Client: The target is a 4,5-dioxygenase from Bacteriovoracales.

Target sequence: MNVKEYHAHLYYSEENLEVAKQVVEKAREFGLFSIGRIHERLVGPHPMWSCQLLFKNDELPKAMPWILENREGLIIFMHPDTGNDLEDHTDHAIWIGGKVDLNLEVFKRGN

Starting nanobody: QWQLVESGGGLVQAGGSLRLSCTASGFTISDFTLGWYRQTAGNEREWVAFITLGGLTHYADSVEGRFTISRDNAKNTVYLQMNSLKPEDTAVYYCAASDIFDGAILDVVYWGQGTPVTVSS

In silico complex, binder last:
């Protein structure tokens, strides 16, 4: 397995959007992550609103403790980018604080 | 208002090179996965290359090793360096910004207007 980066998706809803924004701002201040948009709609396979926190493979030892301490009770779905999207979202999935069913059908359609 | 503006297209001989540029205005590219798509007459638009917000690059098999995508967030610009061009690369090339990249899943929210590239034999 060749892992170049990890994708951590912070999950939230309308009810806890302000908590999610605080987590993202702390993540920005920590400075380790490349941070996506704070979505207020469903995107990709994700069944909740989400924001991506990307980090490099060699940063996992720093990223993981930060995520565990600072997710503020929100669910984190994390996976590697290996080039195999379905495997990355199933066999290689890491769930923190909960698990929700992904929309895996998006991977069966090609693009 | 937002805008993506491509430049650098044109006519080139097979084996030659072009460098496409795409500059954003009205939004910053740092939060987006950026990409290039191309379209030939009578066909669907196809992806060519992406670069994630973290800098990881992805290429279609047909261009791997010949094309290089890069981004300069400070200039709000994404590039496509196209080397060893073939007549099959003839297309209109579109710059795109996507809200999410999750493997092959892209949700393009901003499109450029396209820049034509013609590769003559």
């Amino acid at each position: 397995m060749n892992v170049k980066e990890y994708h951590a998706h912070l999950y939230y809803s309308e009810e806890n959007l302000e908590v999610a924004k605080q987590v993202v701002e702390k993540a920005r201040e920590f400075g380790l992550f490349s941070i996506g948009r704070i979505h207020e709609r469903l995107v990709g396979p994700h069944p909740m609103w989400s924001c991506q926190l990307l980090f490099k493979n060699d940063e996992l030892p720093k990223a993981m403790p930060w995520i565990l301490e600072n997710r503020e009770g929100l669910i984190i779905f994390m996976h590697p980018d290996t080039g195999n999207d379905l495997e990355d979202h199933t066999d290689h999935a890491i769930w923190i604080g909960g698990k929700v069913d992904l929309n895996l059908e998006v991977f069966k359609r090609g693009n | 208002q937002w805008q993506l503006v491509e430049s650098g297209g044109g006519l080139v001989q097979a084996g030659g090179s072009l460098r496409l540029s795409c500059t954003a205005s009205g939004f910053t590219i740092s939060d987006f996965t950026l990409g290039w798509y191309r379209q030939t007459a009578g066909n669907e638009r196809e992806w060519v290359a992406f670069i994630t917000l973290g800098g990881l690059t992805h290429y279609a098999d047909s261009v791997e090793g010949r094309f290089t995508i890069s981004r300069d967030n400070a200039k709000n610009t994404v590039y496509l360096q196209m080397n060893s061009l073939k007549p099959e690369d003839t297309a209109v090339y579109y710059c795109a910004a996507s809200d999410i990249f999750d493997g092959a899943i892209l949700d393009v929210v901003y499109w450029g207007q396209g820049t034509p590239v013609t590769v003559s034999s």

Consultant: All structures and binding outcomes here are computed predictions, not laboratory measurements.

Client: The first step puts leucine in place of binder Asp31 (numbered sequentially), a CDR1 residue that grazes target Ile35, Gly36 and Arg37. How well does it bind afterwards?

Consultant: Probably about as well as before, so the starting design remains the reference for comparison. Leu31 rests against target Arg37 and some CDR3 contacts shift, with no net predicted benefit.

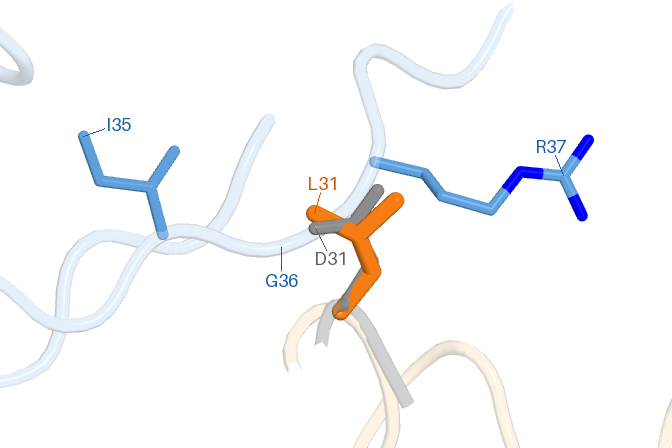
Leucine in place of Asp31 near target Ile35, Gly36 and Arg37, with the old side chain gray, the new orange and the target blue. Throughout, dashed lines are the polar contacts of just the one model drawn; only those that persist from model to model count as bonds in the text.

Client: In CDR2, Leu53 lies against target Ser34, Ile35 and Leu54. Would ordering methionine in its place give me a better binder?

Consultant: No, an equivalent one is predicted. Methionine keeps those contacts and adds target Gly36, suggesting either hydrophobic side chain serves.

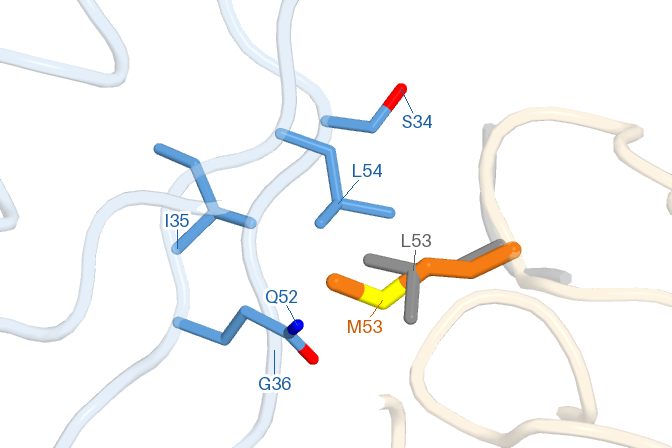
Methionine in place of Leu53, with target Ser34, Ile35, Gly36 and Leu54.

Client: Binder Phe32 touches target Arg37, and Ala104 in CDR3 makes a backbone hydrogen bond to target Asp85. Would tryptophan in place of Phe32 plus leucine in place of Ala104 make binding worse or better?

Consultant: Neither, by prediction. Both interactions persist, and leucine also leans on Asp85. The extra bulk apparently adds little.

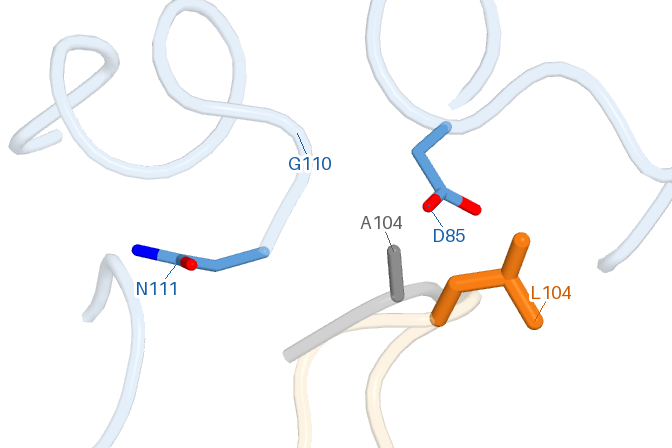
Leucine in place of Ala104, with target Asp85, Gly110 and Asn111.

Client: His58 in CDR2 hardly reaches target Asp81. Label arginine in its place as gain, loss or neutral.

Consultant: Neutral, as modelled. Arginine forms salt bridges with target Asp81 and Asp85, so the contacts don't explain the lack of improvement.

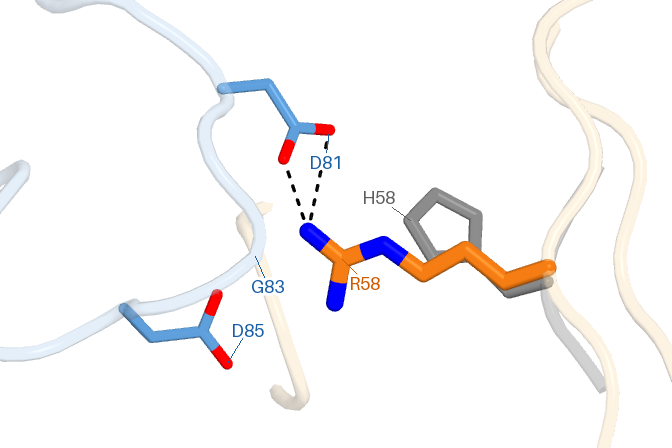
Arginine in place of His58, with target Asp81 and Asp85.

Client: Returning to two lightly touching binder positions, what's your estimate for glutamate in place of Asp31 together with arginine in place of His58?

Consultant: Binding strengthens, by this estimate, and the pair becomes the reference. Arg58 makes the same bridges, while Glu31 meets target Gly36 and Arg37 and forms a salt bridge with target Arg28. Since arginine alone is neutral, glutamate's longer reach probably matters, though it may need arginine alongside.

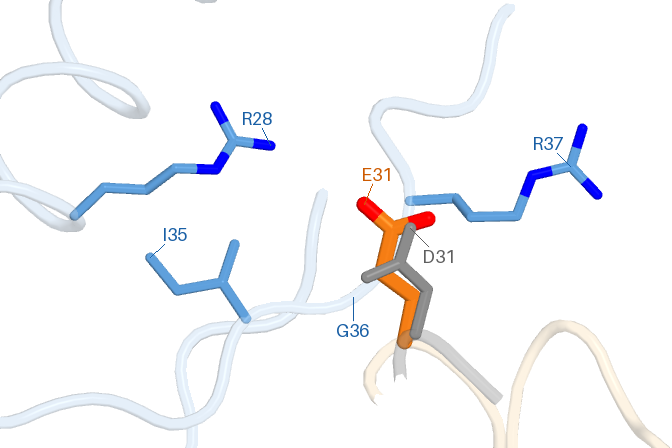
Glutamate in place of Asp31, with target Arg28, Gly36 and Arg37.

Client: What's the verdict on serine in place of binder Thr52, which hydrogen-bonds to target Glu5?

Consultant: Favourable: predicted binding improves, and serine joins the reference. The bond survives, and binder Phe101 gains a backbone hydrogen bond to target His7. Shedding a methyl group may let the loop settle more comfortably.

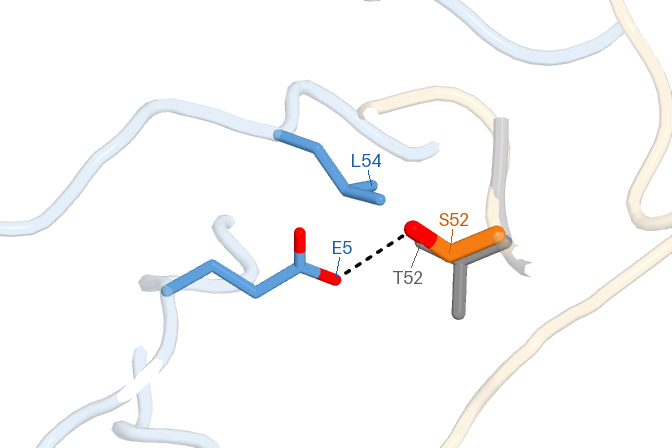
Serine in place of Thr52, with target Glu5 and Leu54.

Client: Binder Leu56 sits against target Lys4, Glu5 and Asp81. How is binding with asparagine in its place?

Consultant: Better than before, the prediction says, so it is kept. Asparagine still touches Lys4 and Glu5 and now hydrogen-bonds to Asp81, although binder Phe101 loses its backbone bonds to target His7 and Gln52. An amide likely suits this charged patch better than a hydrocarbon.

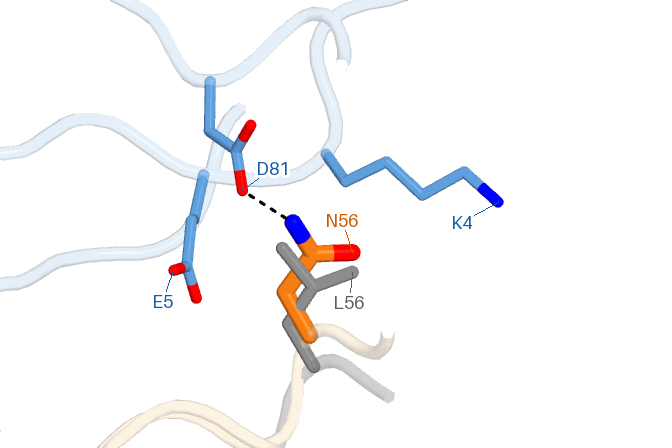
Asparagine in place of Leu56, with target Lys4, Glu5 and Asp81.

Client: In CDR3, Ile100 contacts target Val43 and Gln52, while Gly103 just brushes target Phe107. Would leucine in place of each give me a better binder?

Consultant: Yes, a better one is expected, and both enter the reference. Leu100 keeps Val43, and Leu103 spreads across target Gly44, Pro45, Val106 and Phe107. Covering that nonpolar patch plausibly helps, but neither substitution is isolated.

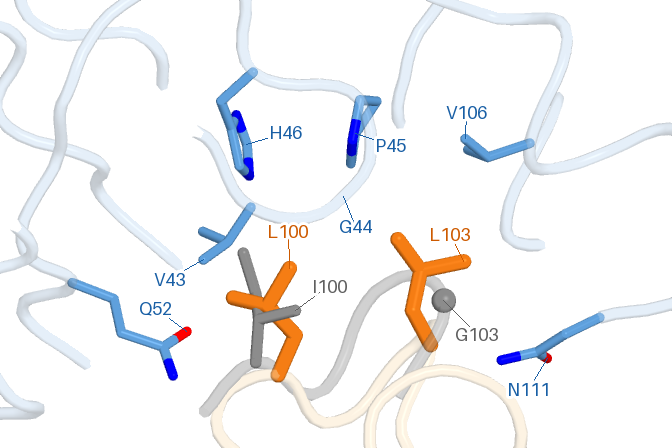
Leucine in place of both Ile100 and Gly103, with target Val43, Gly44, Pro45 and Val106.

Client: With Leu103 on that patch, binder Leu106 only skims target Val106 and Arg109. Would methionine in place of Leu103 plus arginine in place of Leu106 be worse or better?

Consultant: Better, as computed, and both carry forward. Met103 covers target Gly44, Pro45 and Val106 but leaves Phe107, and Arg106 makes only glancing contact. Methionine's flexibility may improve the fit, though the contacts don't establish why the pair helps.

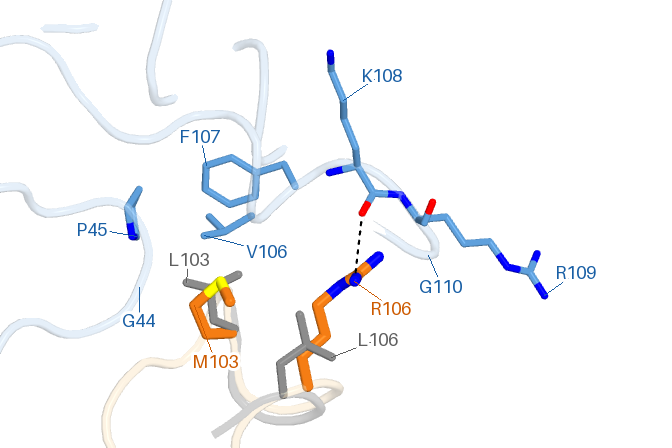
Methionine in place of Leu103 and arginine in place of Leu106, with target Gly44, Pro45, Val106 and Arg109.

Client: Binder Ser52 bonds to target Glu5. Binder Asp102 hydrogen-bonds to target His89 and lies against target Asp85 despite their like charges. Is threonine in place of Ser52 with valine in place of Asp102 a gain, a loss or neutral?

Consultant: A large predicted loss, so the reference stands. Threonine keeps the Glu5 bond, but valine finds no stable partner. Losing the His89 bond probably hurts, although restoring threonine also undoes an earlier gain.

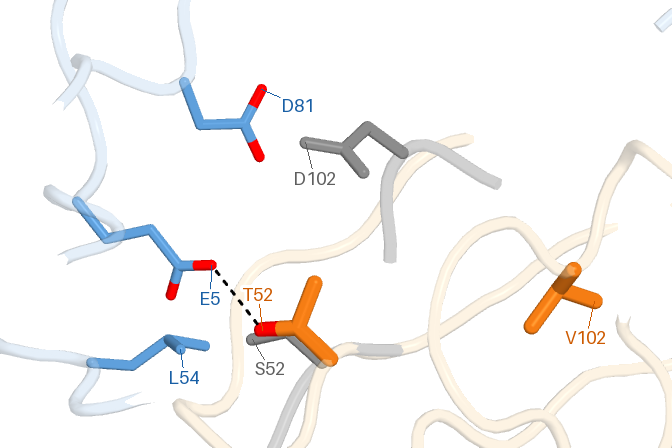
Valine in place of Asp102 and threonine in place of Ser52, with target Glu5, Leu54 and Asp81 and the old binder overlaid on the new pose.

Client: Binder Phe101 rests on target His7 and Asp81. Does methionine in its place strengthen, weaken or preserve binding?

Consultant: It weakens it, by this estimate, so phenylalanine stays. Methionine only grazes those residues, suggesting that the flat ring supplies packing a thin chain cannot.

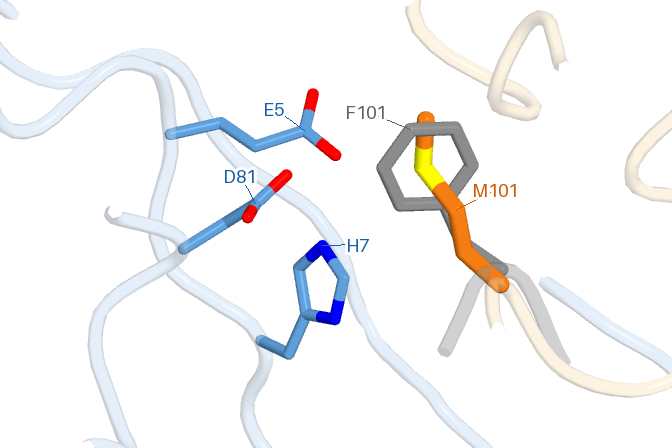
Methionine in place of Phe101, with target Glu5, His7 and Asp81.

Client: What's the verdict on aspartate in place of binder Arg58, which bridges to target Asp81 and Asp85?

Consultant: Unfavourable, with far weaker predicted binding. Both bridges vanish, and aspartate scarcely reaches target Lys4. Given that histidine and arginine fare alike earlier, repulsion from the acidic patch may matter beyond the lost bridges.

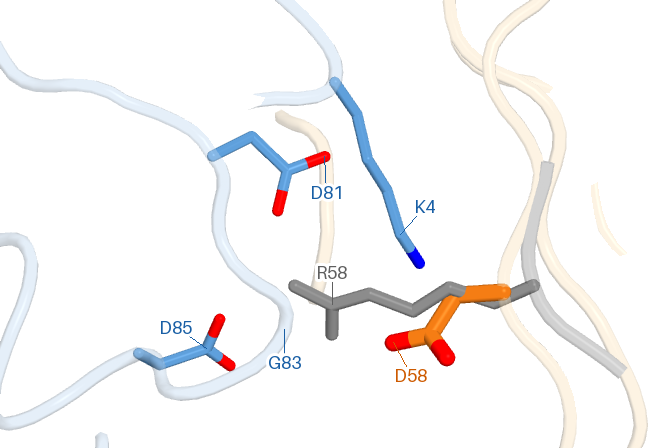
Aspartate in place of Arg58, with target Lys4, Asp81 and Asp85.

Client: Binder Met103 covers target Gly44, Pro45 and Val106. With leucine in its place, how well does the design bind?

Consultant: Less well than before, by prediction. Leucine regains target Phe107 but gives up Pro45. With binder Arg106 unchanged, this isolates an advantage for methionine, whose unbranched chain may follow the surface more closely.

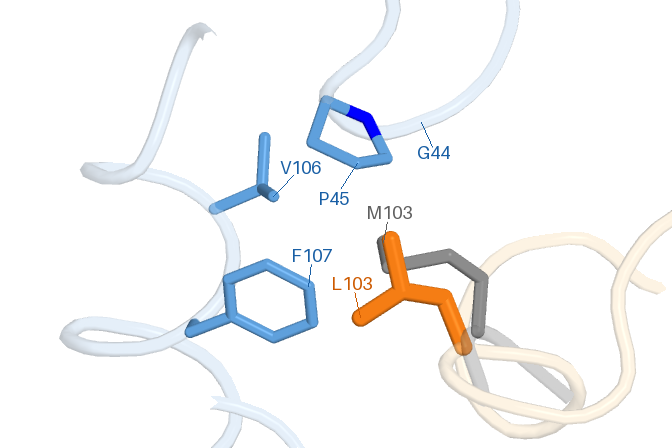
Leucine in place of Met103, with target Gly44, Pro45, Val106 and Phe107.

Client: In the reference, Glu31 touches target Gly36 and Arg37, and Phe32 shares Arg37. Would ordering leucine in place of Glu31 and glycine in place of Phe32 give me a better binder?

Consultant: No, a far worse one is expected. The prediction cannot place this binder reliably, so there are no contacts to interpret. Leucine is tolerated at 31 in the first step, which casts suspicion on the missing ring, but losing glutamate may also count.

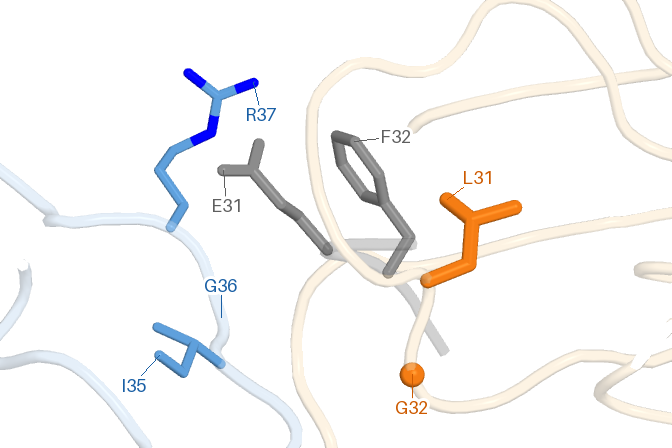
Leucine in place of Glu31 and glycine in place of Phe32, with target Ile35, Gly36 and Arg37.

Client: Binder Glu31 has those same partners, and Leu100 leans on target Val43. Would serine in place of Glu31 plus threonine in place of Leu100 be worse or better?

Consultant: Much worse, as modelled. Serine keeps target Gly36 and bonds to the backbone of Ile35 but leaves Arg37, while threonine hardly reaches Val43. Both shorter side chains probably sacrifice useful packing, and their shares cannot be separated.

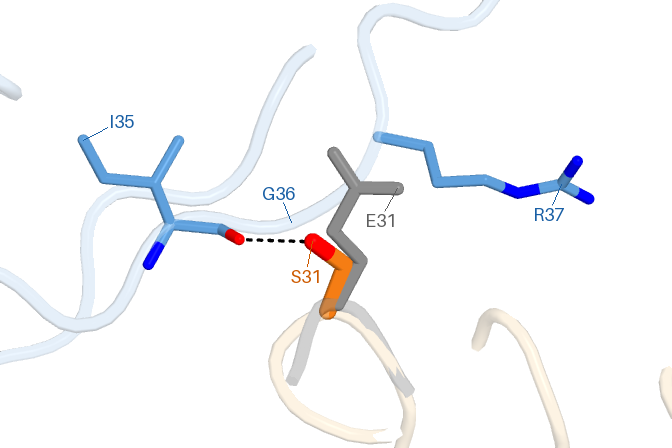
Serine in place of Glu31, with target Ile35, Gly36 and Arg37.

Client: Binder Asp99 forms salt bridges with target Arg37 and Arg41 and hydrogen-bonds to His39, while binder Asp102 bonds to target His89. How would you label asparagine in place of Asp99 with glutamate in place of Asp102?

Consultant: A large computed loss. Asparagine drops both bridges and the His39 bond, whereas glutamate retains the His89 bond and reaches target Phe107. The missing charge at 99 is the likelier cause, though the longer acid at 102 may also fit poorly.

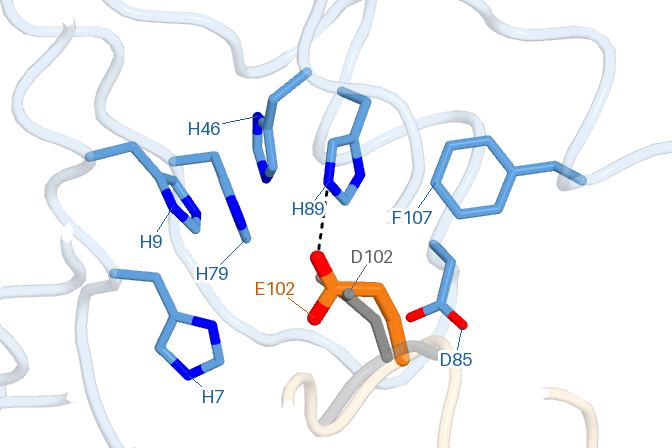
Glutamate in place of Asp102, with target Asp85, His89 and Phe107.

Client: Binder Ser52 bonds to target Glu5, and binder Gly54 brushes target Glu5, Ser34, Leu54 and Lys56. What's your estimate for glycine in place of Ser52 with aspartate in place of Gly54?

Consultant: Binding weakens sharply, by this estimate, and no dependable bound arrangement emerges. Glycine lacks serine's hydroxyl, and aspartate might crowd the surface or repel Glu5, but without contacts these remain guesses.

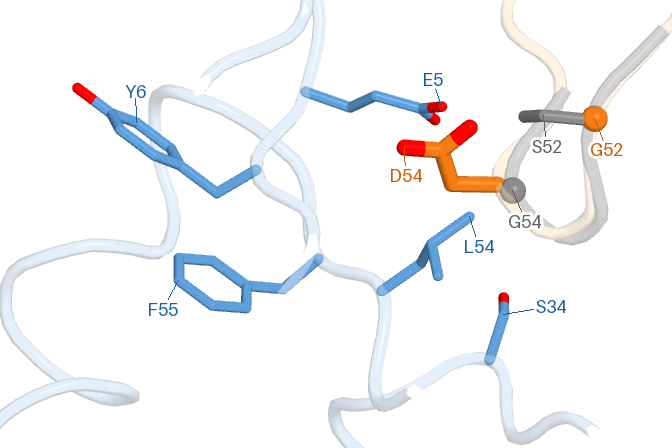
Aspartate in place of Gly54 and glycine in place of Ser52, overlaid on the earlier design's pose, with target Glu5, Ser34 and Leu54.

Client: Binder Asn56 hydrogen-bonds to target Asp81, as Asp102 does to target His89. What's the verdict on glycine in place of Asn56 with threonine in place of Asp102?

Consultant: Unfavourable, with much weaker predicted binding. Glycine offers only a backbone bond to target Glu5, threonine holds no lasting contact, and binder Met103 slips off target Gly44 and Val106. Losing either polar anchor could be responsible.

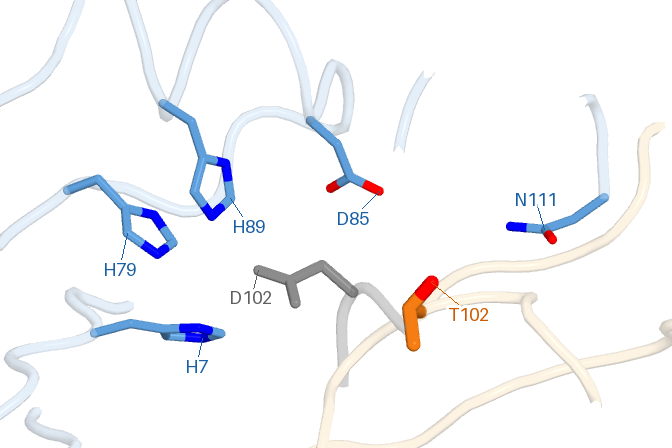
Threonine in place of Asp102, with target Asp85 and His89.

Client: With tyrosine in place of binder Glu31, which lies against target Gly36 and Arg37, how well does it bind?

Consultant: Probably less well, the prediction says. Tyrosine touches the same residues, so the contacts don't explain the drop. A negative charge may simply suit the neighbourhood of Arg37 better.

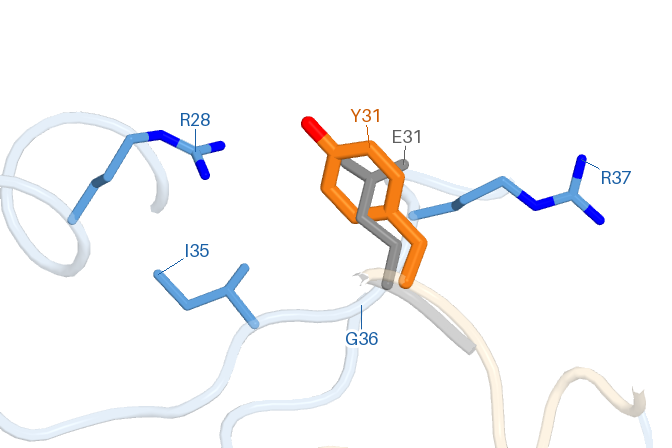
Tyrosine in place of Glu31, with target Arg28, Gly36 and Arg37.

Client: Which design comes out best overall?

Consultant: The reference from the ninth step, predicted to bind far better than the start, with a confidently modelled interface. Its substitutions give it Glu31, Ser52, Asn56, Arg58, Leu100, Met103 and Arg106.

Final nanobody: QWQLVESGGGLVQAGGSLRLSCTASGFTISEFTLGWYRQTAGNEREWVAFISLGGNTRYADSVEGRFTISRDNAKNTVYLQMNSLKPEDTAVYYCAASDLFDMAIRDVVYWGQGTPVTVSS

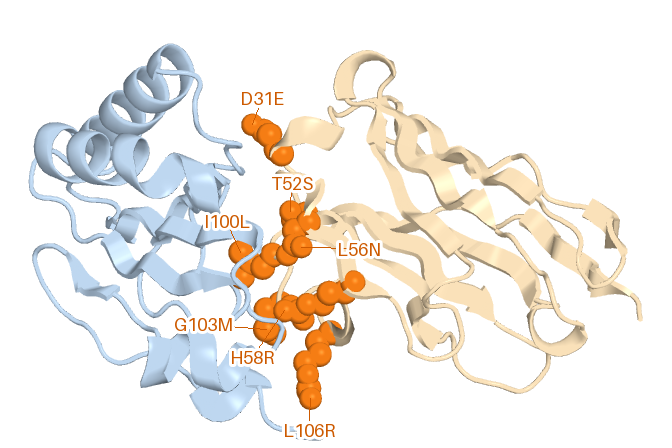
The whole final complex, with the target pale blue, the binder pale orange and the side chains that differ from the start as orange spheres.

Client: What does this target want from a binder?

Consultant: The predictions favour matching two oppositely charged patches. Around target Arg37 and Arg41, they favour acids at binder positions 31 and 99, with an aromatic ring at 32. Around target Glu5, Asp81 and Asp85, they favour small hydrogen-bonding side chains, Ser52 and Asn56, beside a positive Arg58. Binder Asp102 is the exception to charge matching, bonding to target His89 right beside Asp85, and every variant that replaces it fares far worse, though always with a second substitution.

For packing, they favour leucine or methionine at binder position 53, Leu100 on target Val43, the Phe101 ring on target His7, and Met103 across target Gly44, Pro45 and Val106. They argue against aspartate at binder position 58, methionine at 101 and tyrosine at 31. With less certainty, because the substitutions come in pairs, they also discourage removing the charge at 99, shortening 100, adding an acid at 54, or putting glycine at 32, 52 or 56.